# Side-chain changes in a minibinder against acyl carrier protein

The target is acyl carrier protein from Pseudomonas.

Target sequence: MDITSDPETLIYSIVADKKHLPHSQMTRDKRFRDDLAVNSMDALEILIMVEDQFSIEIPDEVSIDFATVGQLIEHVEVSRYRPIK

Starting binder sequence: SFEARKARMRELFREIARERGDTVEVTDIDVNLVVLIFNKYEGEVTATEEAVEDFVEGAYEYLKGLAERRRAREARRRGANQ

Predicted complex (target, then binder):
Amino acid sequence: MDITSDPETLIYSIVADKKHLPHSQMTRDKRFRDDLAVNSMDALEILIMVEDQFSIEIPDEVSIDFATVGQLIEHVEVSRYRPIK
Amino acid sequence: SFEARKARMRELFREIARERGDTVEVTDIDVNLVVLIFNKYEGEVTATEEAVEDFVEGAYEYLKGLAERRRAREARRRGANQ
């Protein structure tokens, strides 16, 4: 798709590639463990790849535990977007 | 026993580095993340020593690559001076 570089599309690609799943199966409500079978090494790699991709720091304690893909996307969106108020 | 597992994984990381002659250091922050993820996915109480060793071996390779990429990125930012 020509709408690229947004956090949603990039994070979907990271997760889908790691789990060898079609990108079309990615939705915000997918749970990393329960729906995508992300294991401990998958989780470590996904978290670090997102931090590198977006130059952000994701909180350690719960960032990929029982979270959904949407929750990670929202964290990245908030971290990158800070309009002047 | 979060602290006990942290100490054990740190020991294993050091052993792997020594055996391979690597100079890459694993910081306390990296070990904390590794333990947190491992405990959440493998179980703090139920995980076997074999599971711990397997995870550490995989994490070591990934963390070593990360340290190398970060070092290269910093060198480019400073004009390739090291």

All structures and outcomes here come from computation, and none has been measured in the laboratory.

## 1. L66→R + R77→E

Q: On the binder's third helix, L66 rests against target I48, while R77 makes no lasting contact. What does L66→R + R77→E do?

A: It gives a better predicted binder, which becomes the current lead. R66 still touches target I48, forms salt bridges with E51 and E57, and hydrogen-bonds to the I58 backbone. Arginine's long stem and charged tip probably suit this boundary between hydrophobic and acidic surface, though neither change is tested alone.

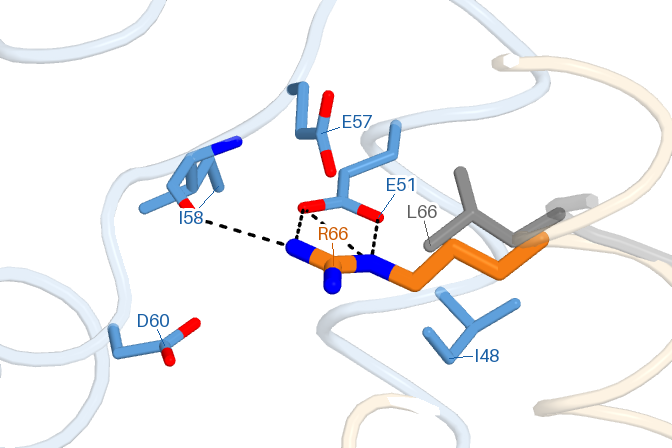
L66→R near target I48, E51, E57 and I58, with the old binder laid onto the new pose (old side chain gray, new orange, target blue). The close-ups each come from a single predicted structure, whose polar contacts are dashed; a bond that most other predictions lack is treated as absent in the text.

## 2. R70→Y

Q: Binder R70 forms a salt bridge with target E57. How does R70→Y fare?

A: Predicted binding is about the same, so the current lead stays. The tyrosine lies against target E57, which suggests that this particular charge pair is replaceable.

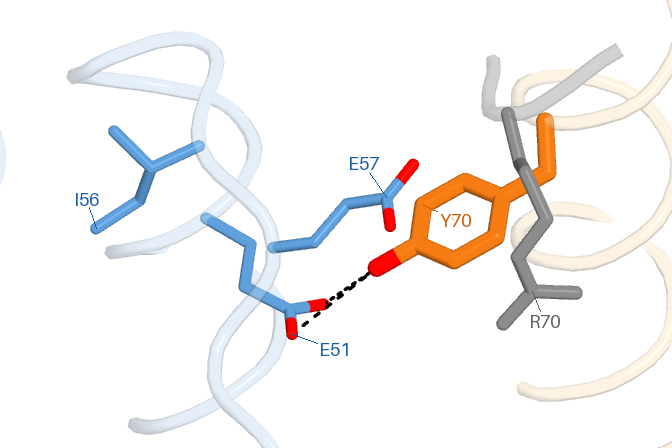
R70→Y beside target E51, I56 and E57.

## 3. L33→F + Y62→P

Q: Binder L33, on the second helix, touches target L47 and D60. Binder Y62, on the third, touches target E45 and I48. What follows from L33→F + Y62→P?

A: The variant is a comparable predicted binder and is not kept. F33 additionally reaches target L44 and S63, whereas P62 only grazes I48. A gain at one position may offset a loss at the other.

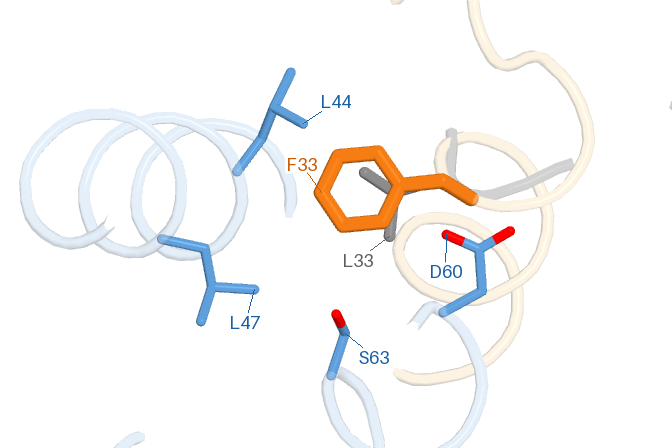
L33→F among target L44, L47, D60 and S63.

## 4. F38→S + R69→F

Q: Binder F38 has no regular partner, and R69 pairs with target D52. What is the effect of F38→S + R69→F?

A: This is a far poorer predicted binder, with no reliable placement on the target. Phenylalanine cannot form the salt bridge, and serine might weaken the binder's own packing, but the two effects cannot be separated.

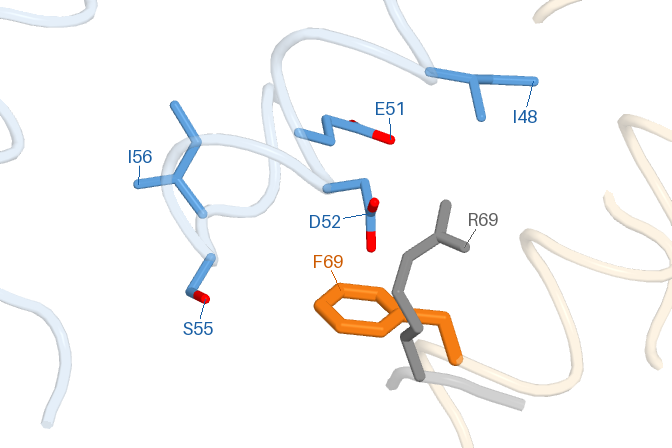
R69→F near target I48, E51 and D52.

## 5. D30→K

Q: D30, on the binder's second helix, sits close to the similarly charged target E57. What happens when D30→K reverses its charge?

A: A far poorer predicted binder results, and its position on the target is uncertain. Simple charge matching would favor lysine, so the contacts do not explain this.

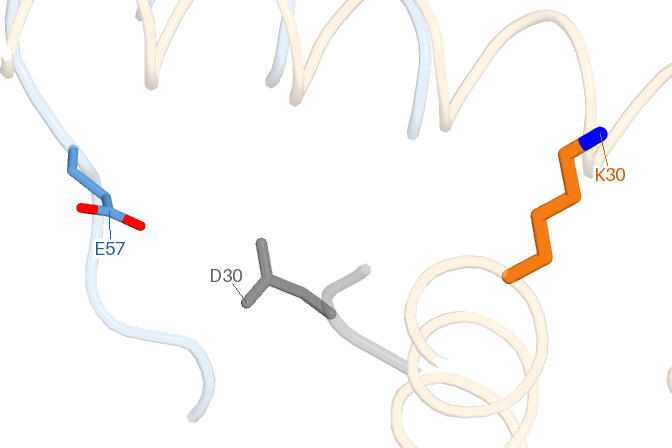
D30→K near target E57, with the variant laid onto the earlier design's pose.

## 6. I37→V

Q: I37, on the binder's second helix, meets target S40 and L44. Does shortening it with I37→V matter?

A: Predicted binding hardly moves, and the current lead stands. Valine gives up target S40 but keeps L44, apparently preserving enough hydrophobic contact.

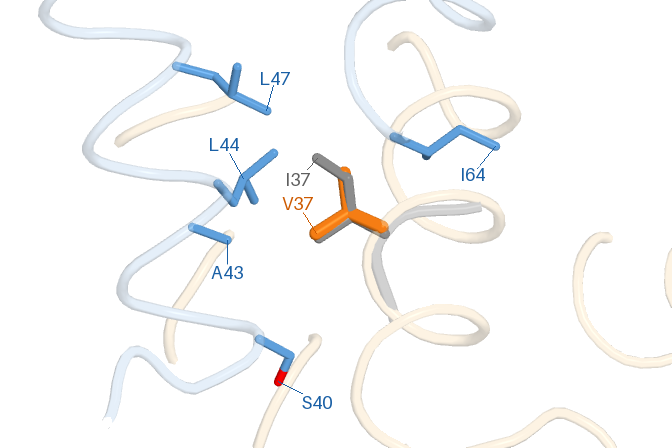
I37→V beside target S40, A43, L44 and L47.

## 7. F55→T + Y62→H

Q: On the binder's third helix, F55 covers target S40, M41 and L44, and Y62 meets target E45 and I48. How does F55→T + Y62→H compare?

A: It is a poorer predicted binder. T55 merely brushes target S40, and H62 retains only I48. Since an earlier variant tolerates proline at 62, losing the large ring at 55 is the likelier cause, although it is not isolated.

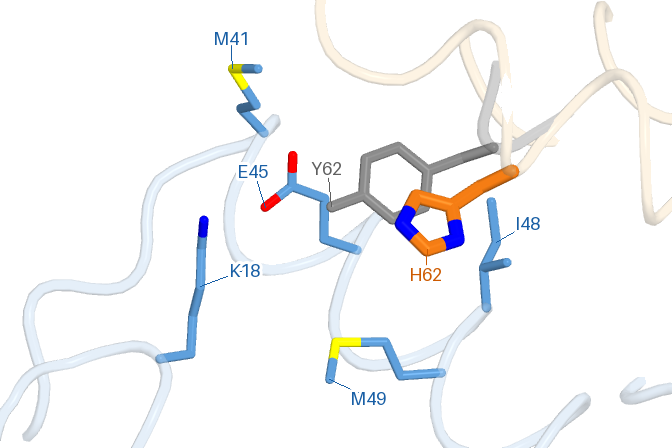
Y62→H near target M41, E45 and I48.

## 8. Y41→E + R66→Y

Q: Binder Y41 lies across target R33, V38, N39, S40 and A43, while binder R66 bridges to target E51 and E57. What comes of Y41→E + R66→Y?

A: The variant is a much poorer predicted binder and has no dependable docked structure. It trades a broad ring for a negative charge and also removes a positive one. Either could be costly against this acidic target.

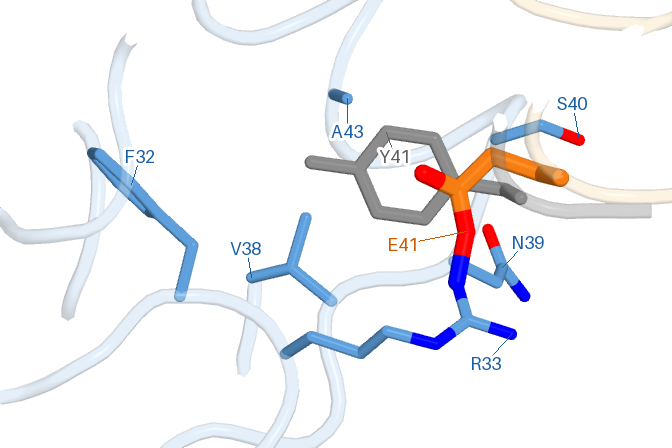
Y41→E among target R33, V38, N39, S40 and A43.

## 9. K40→Y + F55→H

Q: Binder K40 hydrogen-bonds with target R33 and I64, and binder F55 sits on target S40, M41 and L44. What does K40→Y + F55→H yield?

A: It yields a far poorer predicted binder that cannot be placed with confidence. Histidine may be too polar for target M41 and L44, or tyrosine may fit badly near I64.

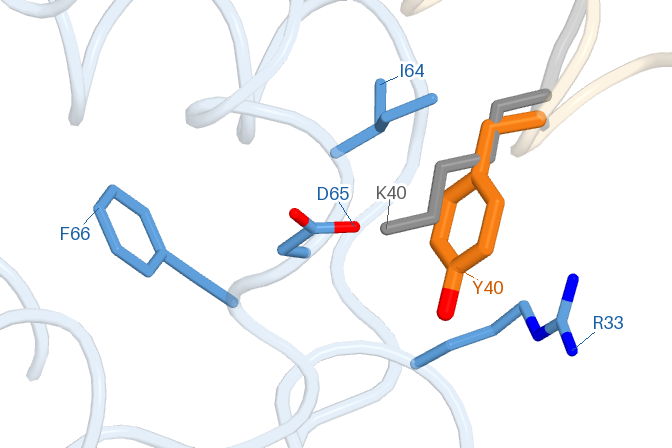
K40→Y beside target R33, I64, D65 and F66.

## 10. K40→F + Y62→P

Q: Binder K40 bonds to target R33 through its own backbone and also bonds to the I64 backbone. Binder Y62 touches target E45 and I48. How does K40→F + Y62→P turn out?

A: It is an about equal predicted binder and is not carried forward. F40 keeps the backbone bond and leans on target R33 and I64, while P62 scarcely reaches I48. Neither original side chain appears essential.

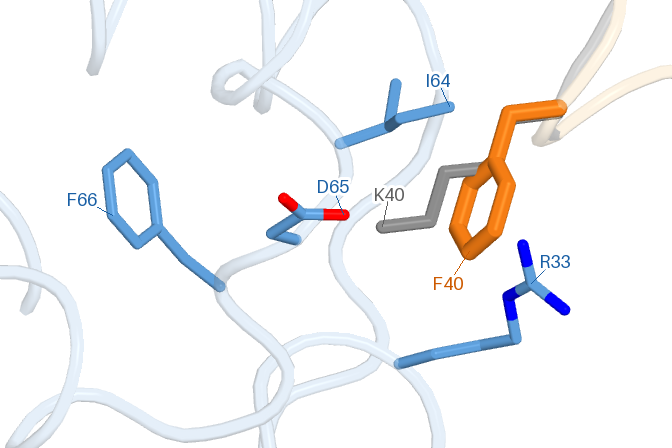
K40→F beside target R33, I64, D65 and F66.

## 11. V34→A

Q: In the current lead, V34 on the second helix has no persistent target contact. What does V34→A do?

A: It makes a far better predicted binder, which becomes the current lead. A34 has no steady partner either, but binder N32 gains a hydrogen bond to target D60, binder E42 bonds to the target S40 backbone, and binder L63 meets target L44. Binder Y41 loses target R33. The smaller side chain may let the helices settle more favorably.

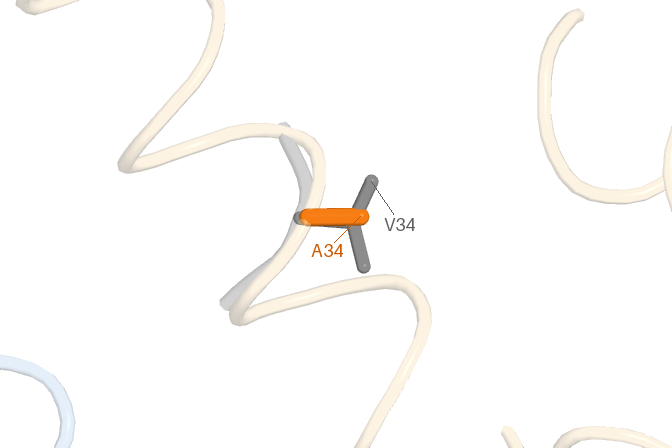
V34→A, with no target residue close enough to be drawn.

## 12. F38→I + R66→Y

Q: Binder F38 now skims target S40, and binder R66 touches target I48 while pairing with E51 and E57. What results from F38→I + R66→Y?

A: A much poorer predicted binder results. I38 remains marginal, Y66 touches target E51 without any salt bridge, and binder E42 loses some contact with target S40. The missing positive charge is a plausible cause, though position 38 may contribute.

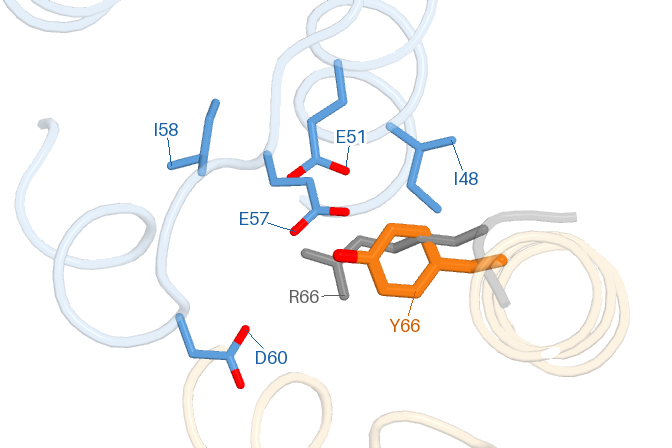
R66→Y near target I48, E51, E57 and I58.

## 13. E42→G + R69→Y

Q: Binder E42 hydrogen-bonds to target S40, and binder R69 forms a salt bridge with target D52. How does E42→G + R69→Y fare?

A: The variant is a far poorer predicted binder. Both new residues hardly reach their partners, and binder R66 loses its bridge to target E57. Lost polar contacts probably matter, and glycine may also loosen the second helix.

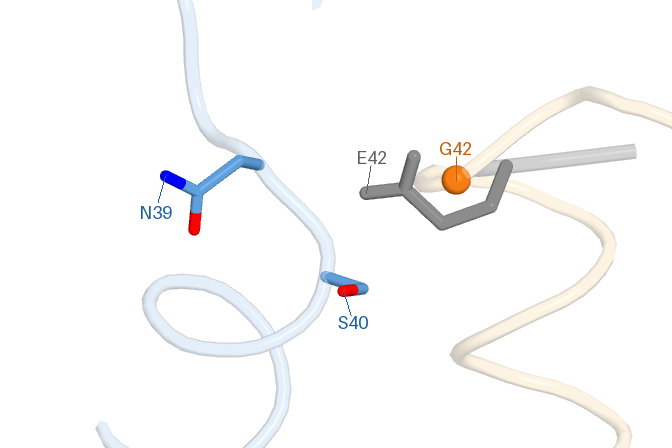
E42→G beside target N39 and S40.

## 14. L63→P + R73→P

Q: On the binder's third helix, L63 touches target L44 and R73 pairs with target E57. What happens with L63→P + R73→P?

A: This is a much poorer predicted binder, and neither proline holds a target contact. The prolines may distort the helix, although the tolerance of proline at 62 suggests that any such cost depends on position.

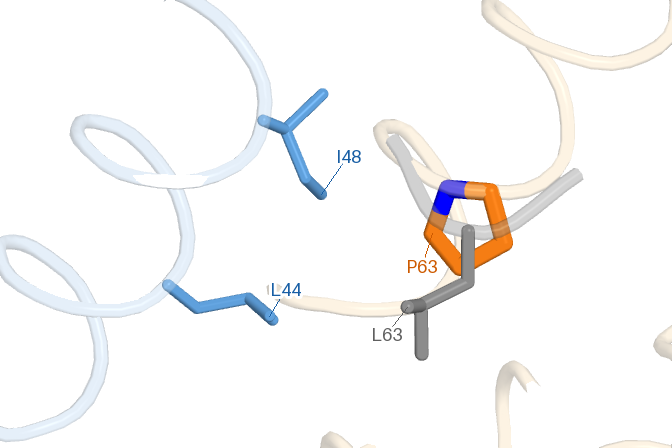
L63→P near target L44 and I48.

## 15. F55→Y

Q: Binder F55 contacts target S40, M41 and L44. What does the added hydroxyl of F55→Y do?

A: Predicted binding is essentially unchanged, and the current lead keeps phenylalanine. Tyrosine covers target S40 and M41 but not L44, so a large aromatic ring seems to be enough.

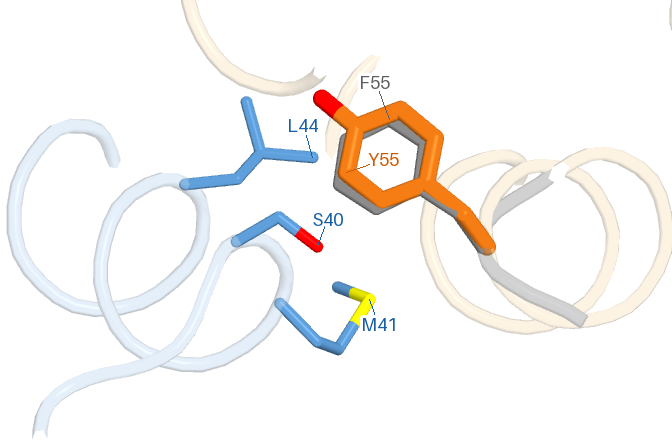
F55→Y against target S40, M41 and L44.

## 16. L33→F + L36→N

Q: Binder L33 touches target L47 and D60, and binder L36, a helical turn away, touches target D60 and I64. How does L33→F + L36→N compare?

A: It is a better predicted binder and takes over as the current lead. F33 adds contacts with target L44, I48 and S63, while N36 stays against I64 and hydrogen-bonds to the D60 backbone. Fuller packing and the new bond may both help, but neither is isolated.

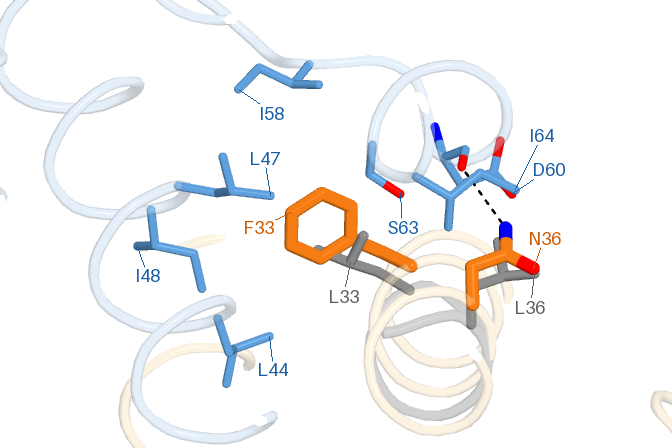
L33→F + L36→N among target L44, L47, I48, D60, S63 and I64.

## 17. G58→S + R66→F

Q: Binder G58 just reaches target M41. Binder R66 touches target I48 and E57, pairs with E51 and bonds to the I58 backbone. What does G58→S + R66→F give?

A: It gives a far poorer predicted binder. S58 rests on target M41 and F66 on I48 and D52, but the arginine's salt bridge and hydrogen bond are gone. Their loss is a likely reason, though serine could also crowd the interface.

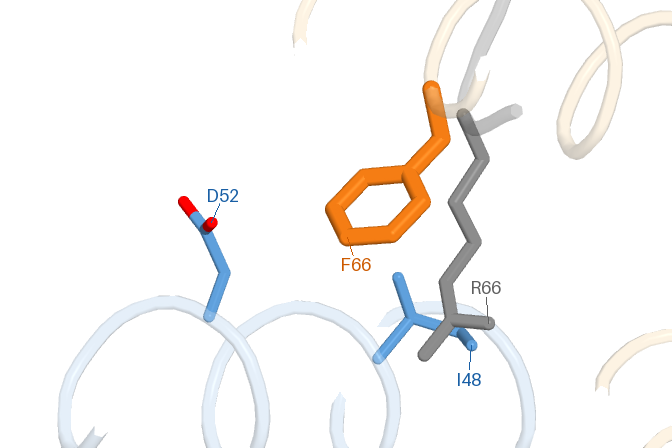
R66→F near target I48 and D52, with the old binder laid onto the new pose.

## 18. E50→A + A51→E

Q: Binder E50 and A51, on the third helix, have no lasting target contacts. Does moving the charge with E50→A + A51→E matter?

A: The variant is a similar predicted binder and is not kept. Neither new residue engages the target, which probably explains the lack of effect.

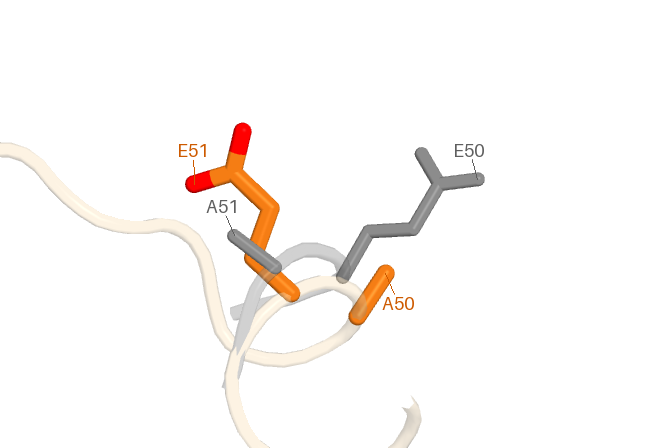
E50→A + A51→E, with no target residue close enough to be drawn.

## What this target wants from a binder

The best design overall is variant 16, which carries L33→F + V34→A + L36→N + L66→R + R77→E. It is a far better predicted binder than the start, with a confidently modelled interface.

Final sequence: SFEARKARMRELFREIARERGDTVEVTDIDVNFAVNIFNKYEGEVTATEEAVEDFVEGAYEYLKGRAERRRAREARERGANQ

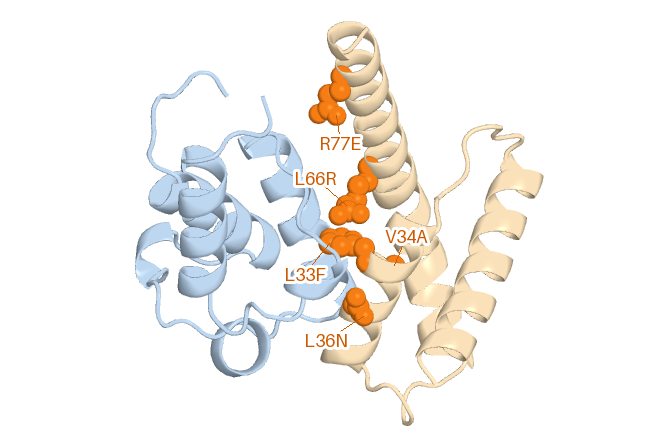
The final complex, with the target pale blue, the binder pale orange and side chains that differ from the start as orange spheres.

The predictions favor hydrophobic cover over target M41, L44, L47 and I48, supplied largely by binder F33, I37 and F55. Valine is tolerated at 37 and tyrosine at 55, while position 34 does much better with alanine than valine. Beside this patch, binder Y41 spreads its ring over target V38 to S40, and binder N36, K40 and E42 supply hydrogen bonds.

They also favor arginines along the binder's third helix, facing target E51, D52 and E57. The case is strongest at binder positions 66 and 69, though it rests on paired changes, while 70 accepts tyrosine.

The predictions disfavor lysine at binder position 30. With less certainty, because each comes with another change, they also disfavor aromatics at 66 or 69, threonine or histidine at 55, glutamate at 41, glycine at 42, and prolines at 63 and 73.